# Designing a minibinder against a bacterial serine protease

The target was a bacterial serine protease, possibly a single domain of a larger protein. The binder was a 68-residue miniprotein.

Target sequence: MSFAAELATVAERLRRATVQVRGRSPGTGSGIVWRPRLIVTNAHVATGRSVVIESADGAVLKARLAASDRQRDLAVLEADTEGLLPAELAASDALKVGALVFAVGNPLGLSGAVTTGIVYSLARTRRGAPLILADVRLLPGNSGGPLGDAAGRVVGVNTMILRGLAAAIPSDVVERFLRDLRLAA

Starting binder sequence: GPDFWFAIGGNSPEHLAHMGELLLDWATDPDGIREAIEEFKEMRAEEEDPARKKALSENIEDFEEELR

Backbone model:
């Protein structure tokens, strides 16, 4: 299998777990089918109690905002994801600077757009939370979509551009967020 | 510069405030903070919506306080 075919396979694995999250304004975003019935996106993308999402196969679903964490910029949507495969996940603590990564999202006018680059830095916020900085082009609509590794596994959730770099919330942080929700319930 | 930061996903006053909070949490040096202040001031000068102007002013105040 050629290198180009391997990249296309990685991109397709990430794209099939990526949903479009439709907002009221043109600034639509993305989400990731994280587990059955459970979609992860950014808090700033999921701005209402319910939103419309569209799967990679074109299925249109209504999703309910189940939880939101402004400080982590994470939100959980609940939807009937029957027929959708959850993303394959990798622990973000195994990620290394220089690793090949892929960003998938739904920028305006393009569904399932893919860009690639490398991990620039494994940083921490001023409050000590881990953050992935990647030399990968992000556009509006990539927010809430996956940052994936070369095996097509999700390592982070894209959120913003910071000084020309993609900032992504590590998968380990997402897992902690989901765990906290369970403990709080 | 004008490419210092860019929030992806929208332009509402709530989005601007939220991204300012995240950017401040993620800022690690005074030059980056000064660049953000300058960018917020430029955006505010062109802004016509009072709620978005207010969000930008609050971001500027928060970032200026961090420099102290």
């Amino acid at each position: 299998m050629s290198f180009a075919a391997e990249l296309a396979t990685v991109a397709e694995r990430l794209r099939r777990a990526t949903v479009q999250v439709r907002g009221r304004s043109p600034g639509t975003g993305s989400g990731i089918v994280w587990r059955p019935r459970l979609i992860v996106t950014n808090a700033h993308v999921a701005t209402g109690r319910s939103v419309v999402i569209e799967s990679a196969d074109g299925a249109v679903l209504k999703a309910r905002l189940a939880a939101s964490d402004r400080q982590r910029d994470l939100a959980v949507l609940e939807a009937d994801t029957e027929g959708l495969l959850p993303a394959e996940l990798a622990a973000s603590d195994a990620l290394k600077v220089g690793a090949l990564v892929f960003a998938v999202g739904n920028p305006l006018g393009l569904s399932g757009a893919v860009t690639t680059g490398i991990v620039y830095s494994l940083a921490r916020t001023r409050r000590g939370a881990p953050l992935i900085l990647a030399d990968v082009r992000l556009l509006p609509g990539n927010s809430g979509g996956p940052l994936g590794d070369a095996a097509g596994r999700v390592v982070g959730v894209n959120t913003m551009i910071l000084r020309g770099l993609a900032a992504a919330i590590p998968s380990d942080v997402v897992e902690r967020f989901l765990r906290d929700l369970r403990l709080a319930a | 510069g004008p490419d210092f930061w860019f929030a992806i996903g929208g332009n509402s006053p709530e989005h601007l405030a939220h991204m300012g909070e995240l950017l401040l949490d993620w800022a690690t040096d005074p030059d980056g903070i000064r660049e953000a202040i300058e960018e917020f001031k430029e955006m505010r000068a062109e802004e016509e919506d009072p709620a978005r102007k207010k969000a930008l002013s609050e971001n500027i105040e928060d970032f200026e306080e961090e420099l102290r």

The site surrounded target H44, D73 and S143, recognizable as the catalytic triad. Nearby target strands offered hydrophobic side chains, including L131, M160, I161 and L162, while target loops supplied the positive charges of R70, R126, R127 and R163. The binder met this surface mainly through its N-terminal loop and first helix.

All structures and binding outcomes here were computed, and none was measured experimentally. Each mutant was compared with the parent, the best design up to that point, and its changes were kept only if it became the new parent. Residues belong to the binder unless assigned to the target.

## 1. F4Y and L22Q

F4, in the N-terminal loop, had no consistent partner, while L22 in the first helix rested against target D73. The mutant carrying F4Y and L22Q was predicted to bind worse. It could not be placed reliably on the target. Position 22 may prefer a nonpolar side chain to glutamine's amide, although the tyrosine could also have been responsible.

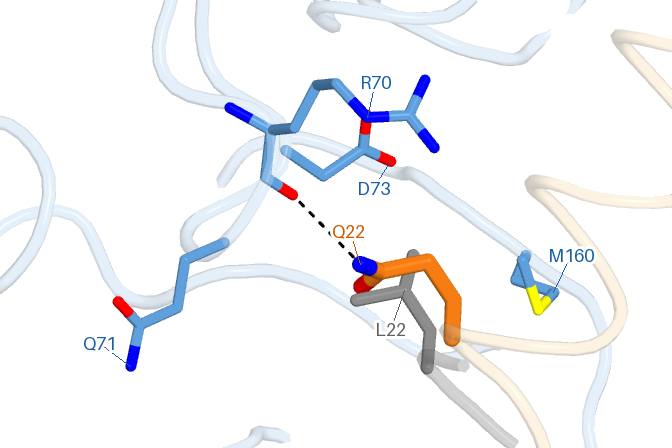
L22Q is shown with the old side chain in gray, the new one in orange, and target R70, Q71, D73 and M160 in blue. Here and below, any dashes link polar atoms that lie close in one sampled model; only those that persist from model to model count as bonds in the text.

## 2. F4W and H18K

F4W enlarged the unengaged loop residue. H18K replaced a first-helix histidine that touched target H44, R70 and D73 and hydrogen-bonded to the backbone of target R70. Predicted binding was weaker, and no dependable complex emerged. A flexible, positive lysine may be a poor substitute for a compact ring beside an arginine, but the two changes were not tested separately.

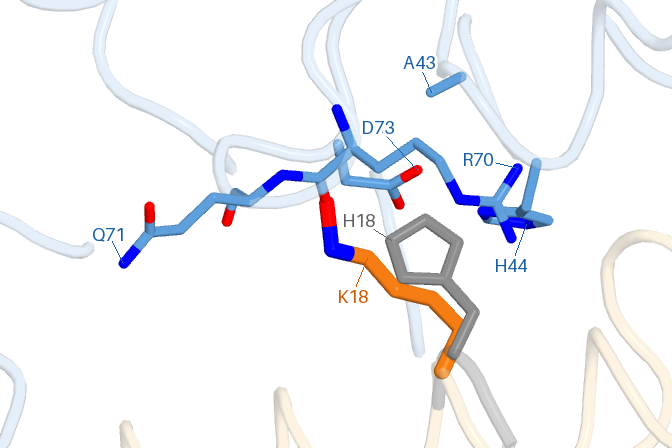
H18K is shown among target A43, H44, R70, Q71 and D73.

## 3. F4W and M19H

Here F4W was paired with M19H, at a first-helix position that lay against target H44 and M160. This mutant was predicted to bind worse than the parent. Its placement was uncertain, so contacts could not explain the result. One possibility is that a rigid, polar ring could not reproduce methionine's hydrophobic fit.

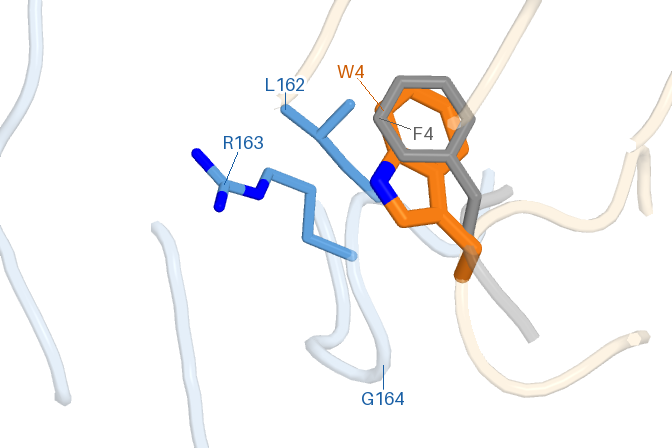
F4W is shown with target L162, R163 and G164.

## 4. W5G and L22M

W5G removed a bulky loop side chain that had no lasting contact with the target. L22M put a more flexible nonpolar residue where leucine had touched target D73. Predicted binding was far stronger, and this mutant became the parent.

The binder shifted on the target. G5 formed a backbone hydrogen bond with target I161, and M22 reached target M160 as well as D73. Along the loop, D3 paired its backbone with that of target R163, F4 settled on target L162, and F6 left target I161 and met target H44. The salt bridge from D29 to target R163 was lost.

Removing the tryptophan plausibly let the loop lie along the target strand, much as a peptide lies in a protease cleft. L22M may also have contributed.

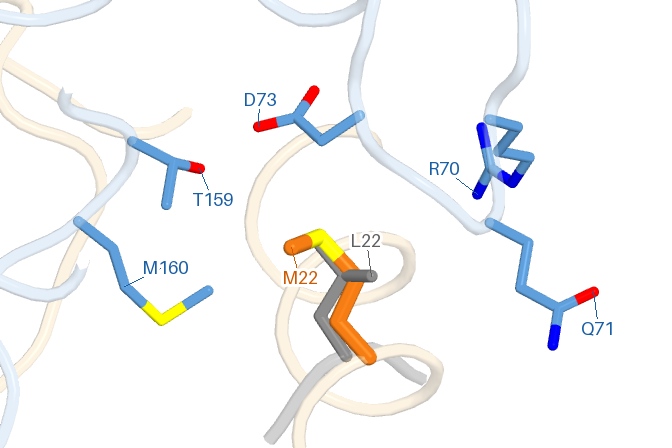
L22M is shown with target R70, Q71, D73, T159 and M160.

## 5. G9W and D25Q

G9W added a large ring where the loop had grazed target P140. D25Q neutralized a first-helix residue that made a salt bridge with target R127 and a backbone hydrogen bond with target R126. The mutant was predicted to bind far worse, and it gave no trustworthy bound arrangement. Losing the charge pair, or crowding a loop that needed glycine's flexibility, could each account for this.

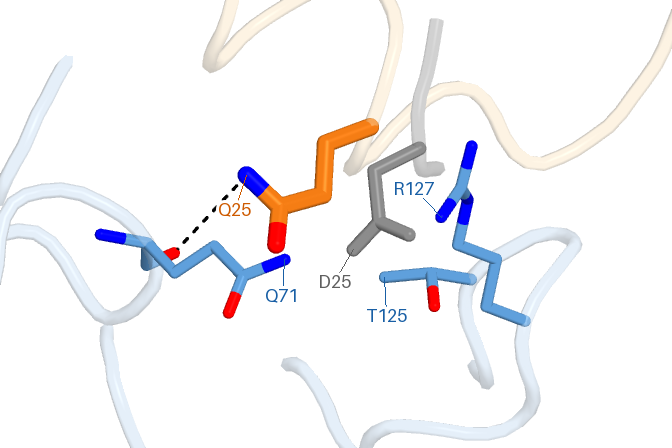
D25Q is shown beside target Q71, T125 and R127.

## 6. A7L and S12K

A7L and S12K both enlarged loop residues. In the parent, A7 lay against target L138, N142 and S143, with its backbone hydrogen-bonded to target G141, N142 and S143. S12 only brushed target P26. Predicted binding was about the same, so the parent was retained.

L7 touched target H44 and M160 instead, and K12 lightly met target S25. Backbone pairing with target R163 passed from D3 to F4, and pairing with target I161 passed from G5 to F6. The loop appeared to slide by one residue, exchanging its contacts for a comparable set.

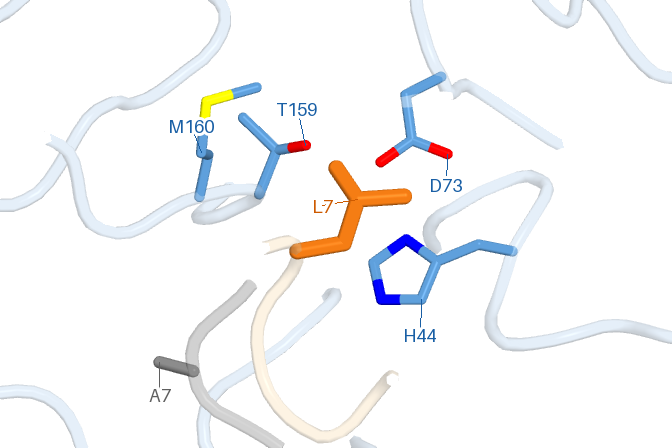
A7L is shown with target H44, D73, T159 and M160, with the old binder superimposed on the new pose.

## 7. G10D and I33L

G10D added an acidic side chain where the loop skimmed target P26. I33L altered a second-helix residue in marginal contact with target R126. This mutant was predicted to bind better and became the parent, keeping W5G and L22M as well.

D10 rested more fully against target P26, while L33 had no persistent partner. D3 gained contact with target R163, and D25 gained hydrogen bonds to target T125 and the backbone of target R126. M22 lost touch with target M160, and A27 lost a backbone hydrogen bond to target R126. Aspartate may have steadied the loop, or leucine may have adjusted how the helices sat, so neither can take sole credit.

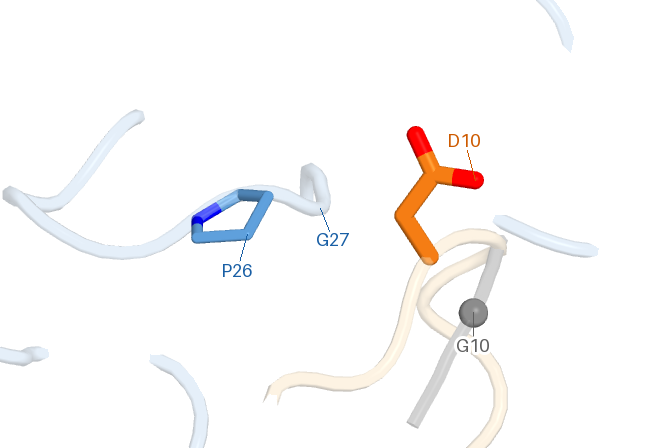
G10D is shown next to target P26 and G27.

## 8. M22L and W26R

M22L restored leucine beside target D73. W26R replaced a first-helix tryptophan that nestled among target T125, L131, T159, M160, A167 and I169. Predicted binding was much weaker.

L22 touched target D73 and M160. R26 hydrogen-bonded to target T159 and the backbone of target R72 and still lay against target T125, L131 and M160, but it no longer reached target A167 or I169. Elsewhere, I8 lost its backbone pairing with target T28, and H18 lost contact with target D73. The likeliest cost was putting a charge into a largely hydrophobic pocket, which new hydrogen bonds need not repay, though M22L may have added to it.

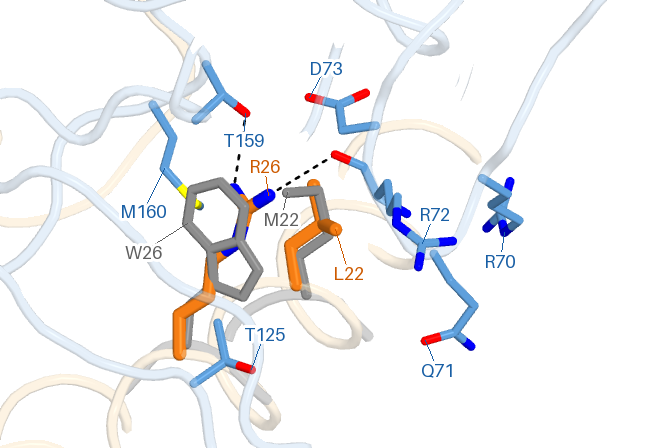
W26R and M22L are shown with target R72, D73, T125, T159 and M160.

## 9. M22H and W26G

M22H placed a polar ring at the position touching target D73, and W26G removed the side chain that filled the neighboring pocket. The mutant was predicted to bind far worse, with no reliable position on the target. Together with the arginine mutant, this suggested that the pocket needs a large hydrophobic occupant. Glycine may also have loosened the helix, and the histidine's share was unknown.

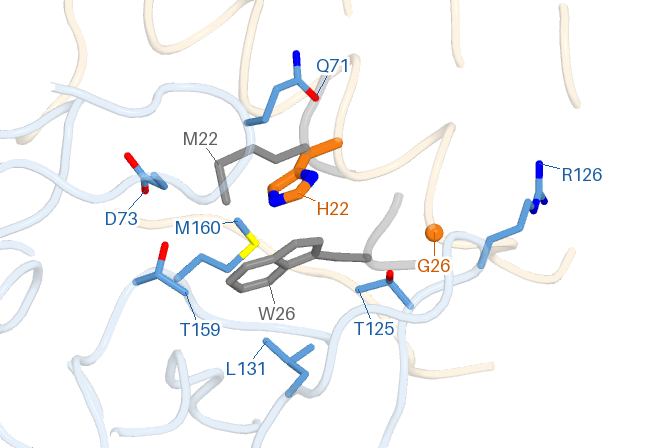
W26G and M22H are shown with target D73, T125, L131, T159 and M160.

## 10. I8S and S12L

I8S shortened a loop residue that touched target T28 and H44 and paired with the backbone of target T28. S12L replaced a serine that now rested on target P26. Predicted binding weakened.

S8 still touched target T28, hydrogen-bonded to target H44, and bonded through its backbone to target S143. L12 lay against target R24. Backbone pairing with target T28 moved to G9, and D10 lost target P26. The new polar contacts may not have compensated for isoleucine's nonpolar surface, or the leucine may have drawn the loop out of place.

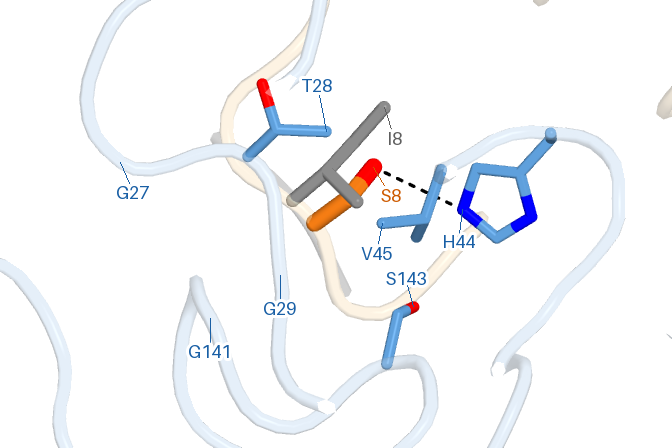
I8S is shown with target T28, H44, V45, G141 and S143.

## 11. G5A and G32D

G5A added a methyl group to the residue paired with the backbone of target I161. G32D added a charge in the second helix, where glycine had just reached target R163. The mutant was predicted to bind much worse, and its bound structure remained unresolved. Both tryptophan and alanine at position 5 thus appeared in poorer designs than glycine did, suggesting a need for minimal bulk or extra backbone freedom. Each comparison, however, included a second change.

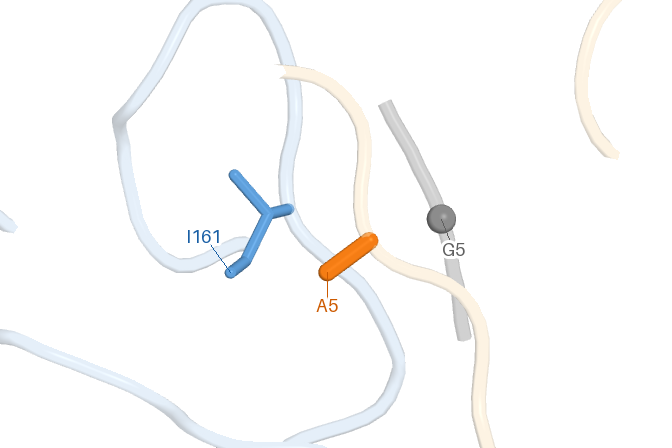
G5A is shown beside target I161.

## 12. M22I and E35D

M22I introduced a branched side chain against target D73. E35D shortened the second-helix residue that formed a salt bridge with target R163. Predicted binding was essentially unchanged, and the parent stayed. I22 kept the contact, D35 kept the salt bridge, and H18 additionally touched target A43. Both positions seemed to tolerate a new shape when the chemical character was preserved.

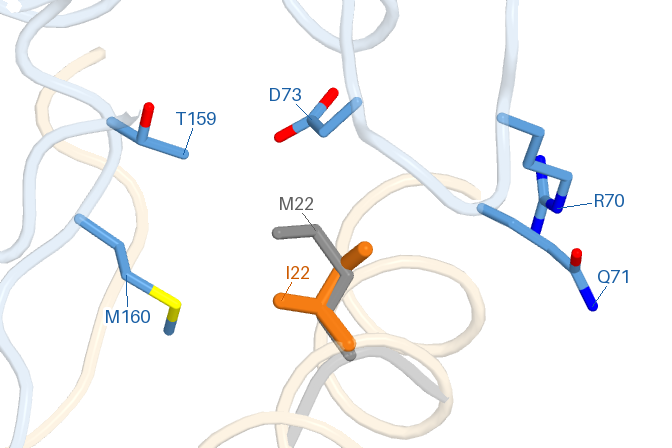
M22I is shown with target R70, Q71, D73, T159 and M160.

## 13. F6N and H18D

F6N removed a ring in the loop that lay against target H44 and M160. H18D replaced the histidine lodged among target H44, R70 and D73. Predicted binding was far weaker, and no credible complex was obtained. Asparagine would cover less hydrophobic surface, and aspartate could be repelled by target D73, so either change might explain the loss.

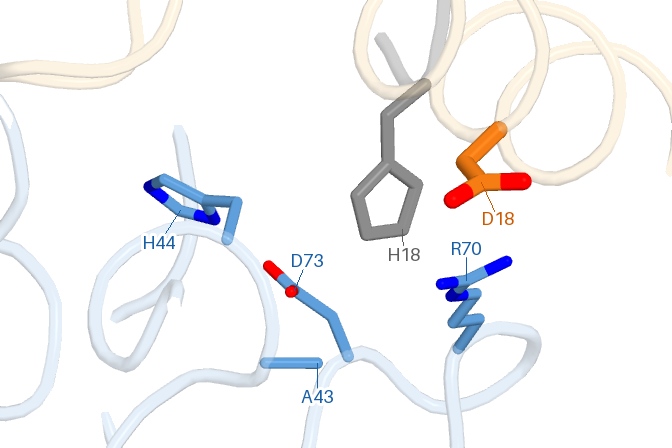
H18D is shown among target A43, H44, R70 and D73.

## 14. A17I and H18L

A17I enlarged a first-helix residue at the fringe of target R70. H18L removed the neighboring ring, which touched target H44 and D73 and hydrogen-bonded to the backbone of target R70. This mutant was predicted to bind far worse and could not be positioned with confidence. Lysine, aspartate and leucine at position 18 had all accompanied losses, perhaps because none combines a flat ring with hydrogen bonding, although none was tested alone.

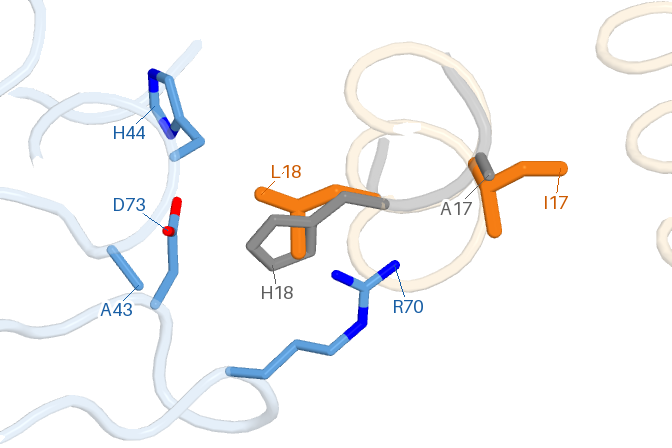
H18L and A17I are shown with target A43, H44, R70 and D73, with the mutant superimposed on the earlier design's pose.

## 15. F4W and A17K

F4W was now made in a parent whose F4 lay against target L162 and R163. A17K put a positive charge where alanine had lightly touched target R70. The mutant was predicted to bind worse.

Both new residues kept their predecessors' partners, so their direct contacts did not explain the result. Elsewhere, M22 regained target M160, but I8 lost its backbone pairing with target T28, L23 lost target M160, and binder T28 lost target T125. A larger ring or repulsion between like charges may have disturbed the wider fit.

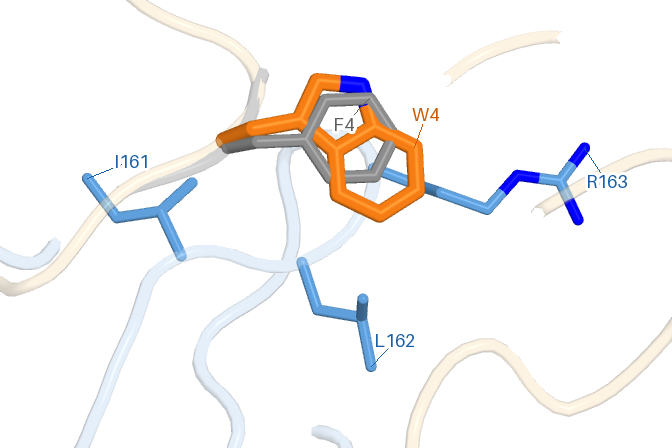
F4W is shown with target I161, L162 and R163.

## 16. A7H and E21W

A7H put a ring on the residue whose backbone was held by target G141, N142 and S143. E21W replaced the first-helix glutamate that formed a salt bridge with target R70. Predicted binding fell sharply.

H7 reached target L138, L139, M160 and I161 but kept only part of alanine's backbone bonding. W21 leaned on target R70 without complementing its charge. I8 lost its backbone pairing with target T28, D10 lost target P26, and H18 lost target D73. The missing salt bridge, a rigid ring distorting the loop, or both could have been responsible.

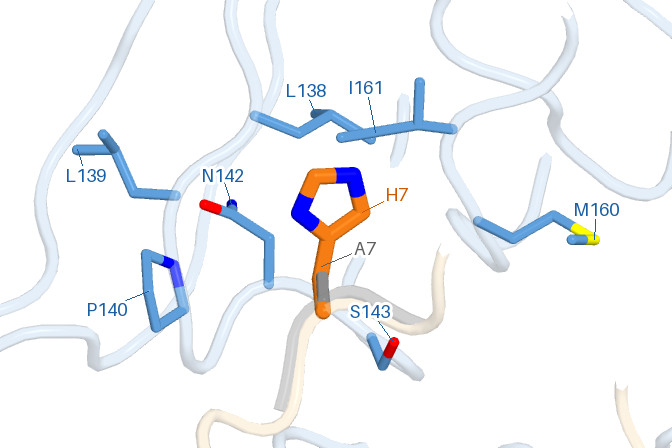
A7H is shown with target L138, L139, N142, S143, M160 and I161.

## 17. A7K and A27G

A7K lengthened the alanine that sat against target N142 and S143. A27G trimmed a loop residue in faint contact with target R126 and L162. The mutant was predicted to bind about as well as the parent and was not carried forward.

K7 extended along target L138, L139 and I161, hydrogen-bonded to the backbone of target L138, and preserved alanine's backbone bonds. G27 had no regular contact. Lysine's flexibility probably let it fit without displacing the backbone, yet the added contacts brought no net predicted gain alongside A27G.

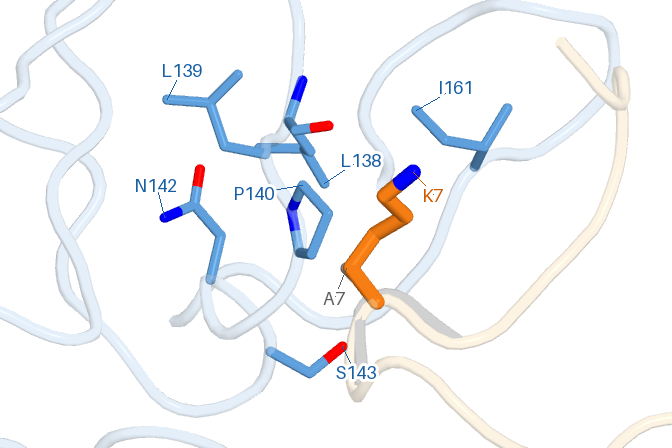
A7K is shown with target L138, L139, P140, N142, S143 and I161.

## The resulting design and the target's preferences

The best design was mutant 7, which carried W5G, L22M, G10D and I33L. It was predicted to bind far better than the starting binder, and its interface was modelled with confidence.

Final binder sequence: GPDFGFAIGDNSPEHLAHMGEMLLDWATDPDGLREAIEEFKEMRAEEEDPARKKALSENIEDFEEELR

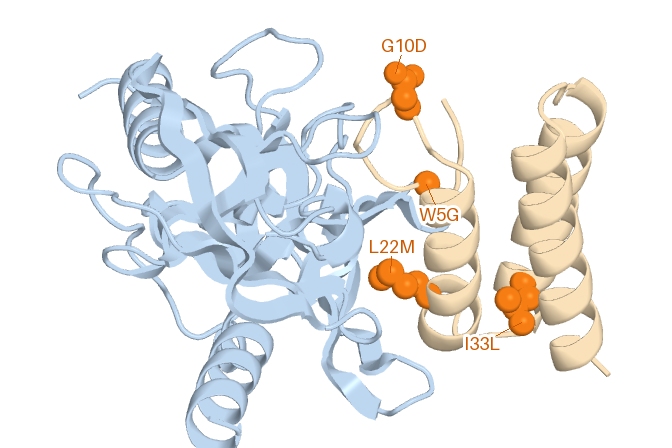
The final complex is shown with the target in pale blue, the binder in pale orange, and side chains that differ from the start as orange spheres.

Because changes always came in pairs, preferences at single positions remain inferences. The predictions favored an N-terminal loop that ran through the catalytic cleft, hydrogen-bonded by its backbone at positions 3, 5, 7 and 8. They favored glycine at 5, phenylalanine at 4 and 6, isoleucine at 8 and possibly aspartate at 10. Alanine sufficed at 7, where leucine and lysine were also tolerated.

In the first helix, the predictions favored histidine at 18 beside target H44 and D73, methionine at 19, a nonpolar residue such as methionine or isoleucine at 22, and tryptophan at 26 in the pocket around target L131 and M160. Acidic residues at 21, 25, 29, 35 and 66 complemented the target's arginines.

The predictions argued against adding bulk at 4, 5 or 9, putting polar residues at 6, 8, 19 or 22, replacing H18 or W26, and removing the negative charge at 21 or 25.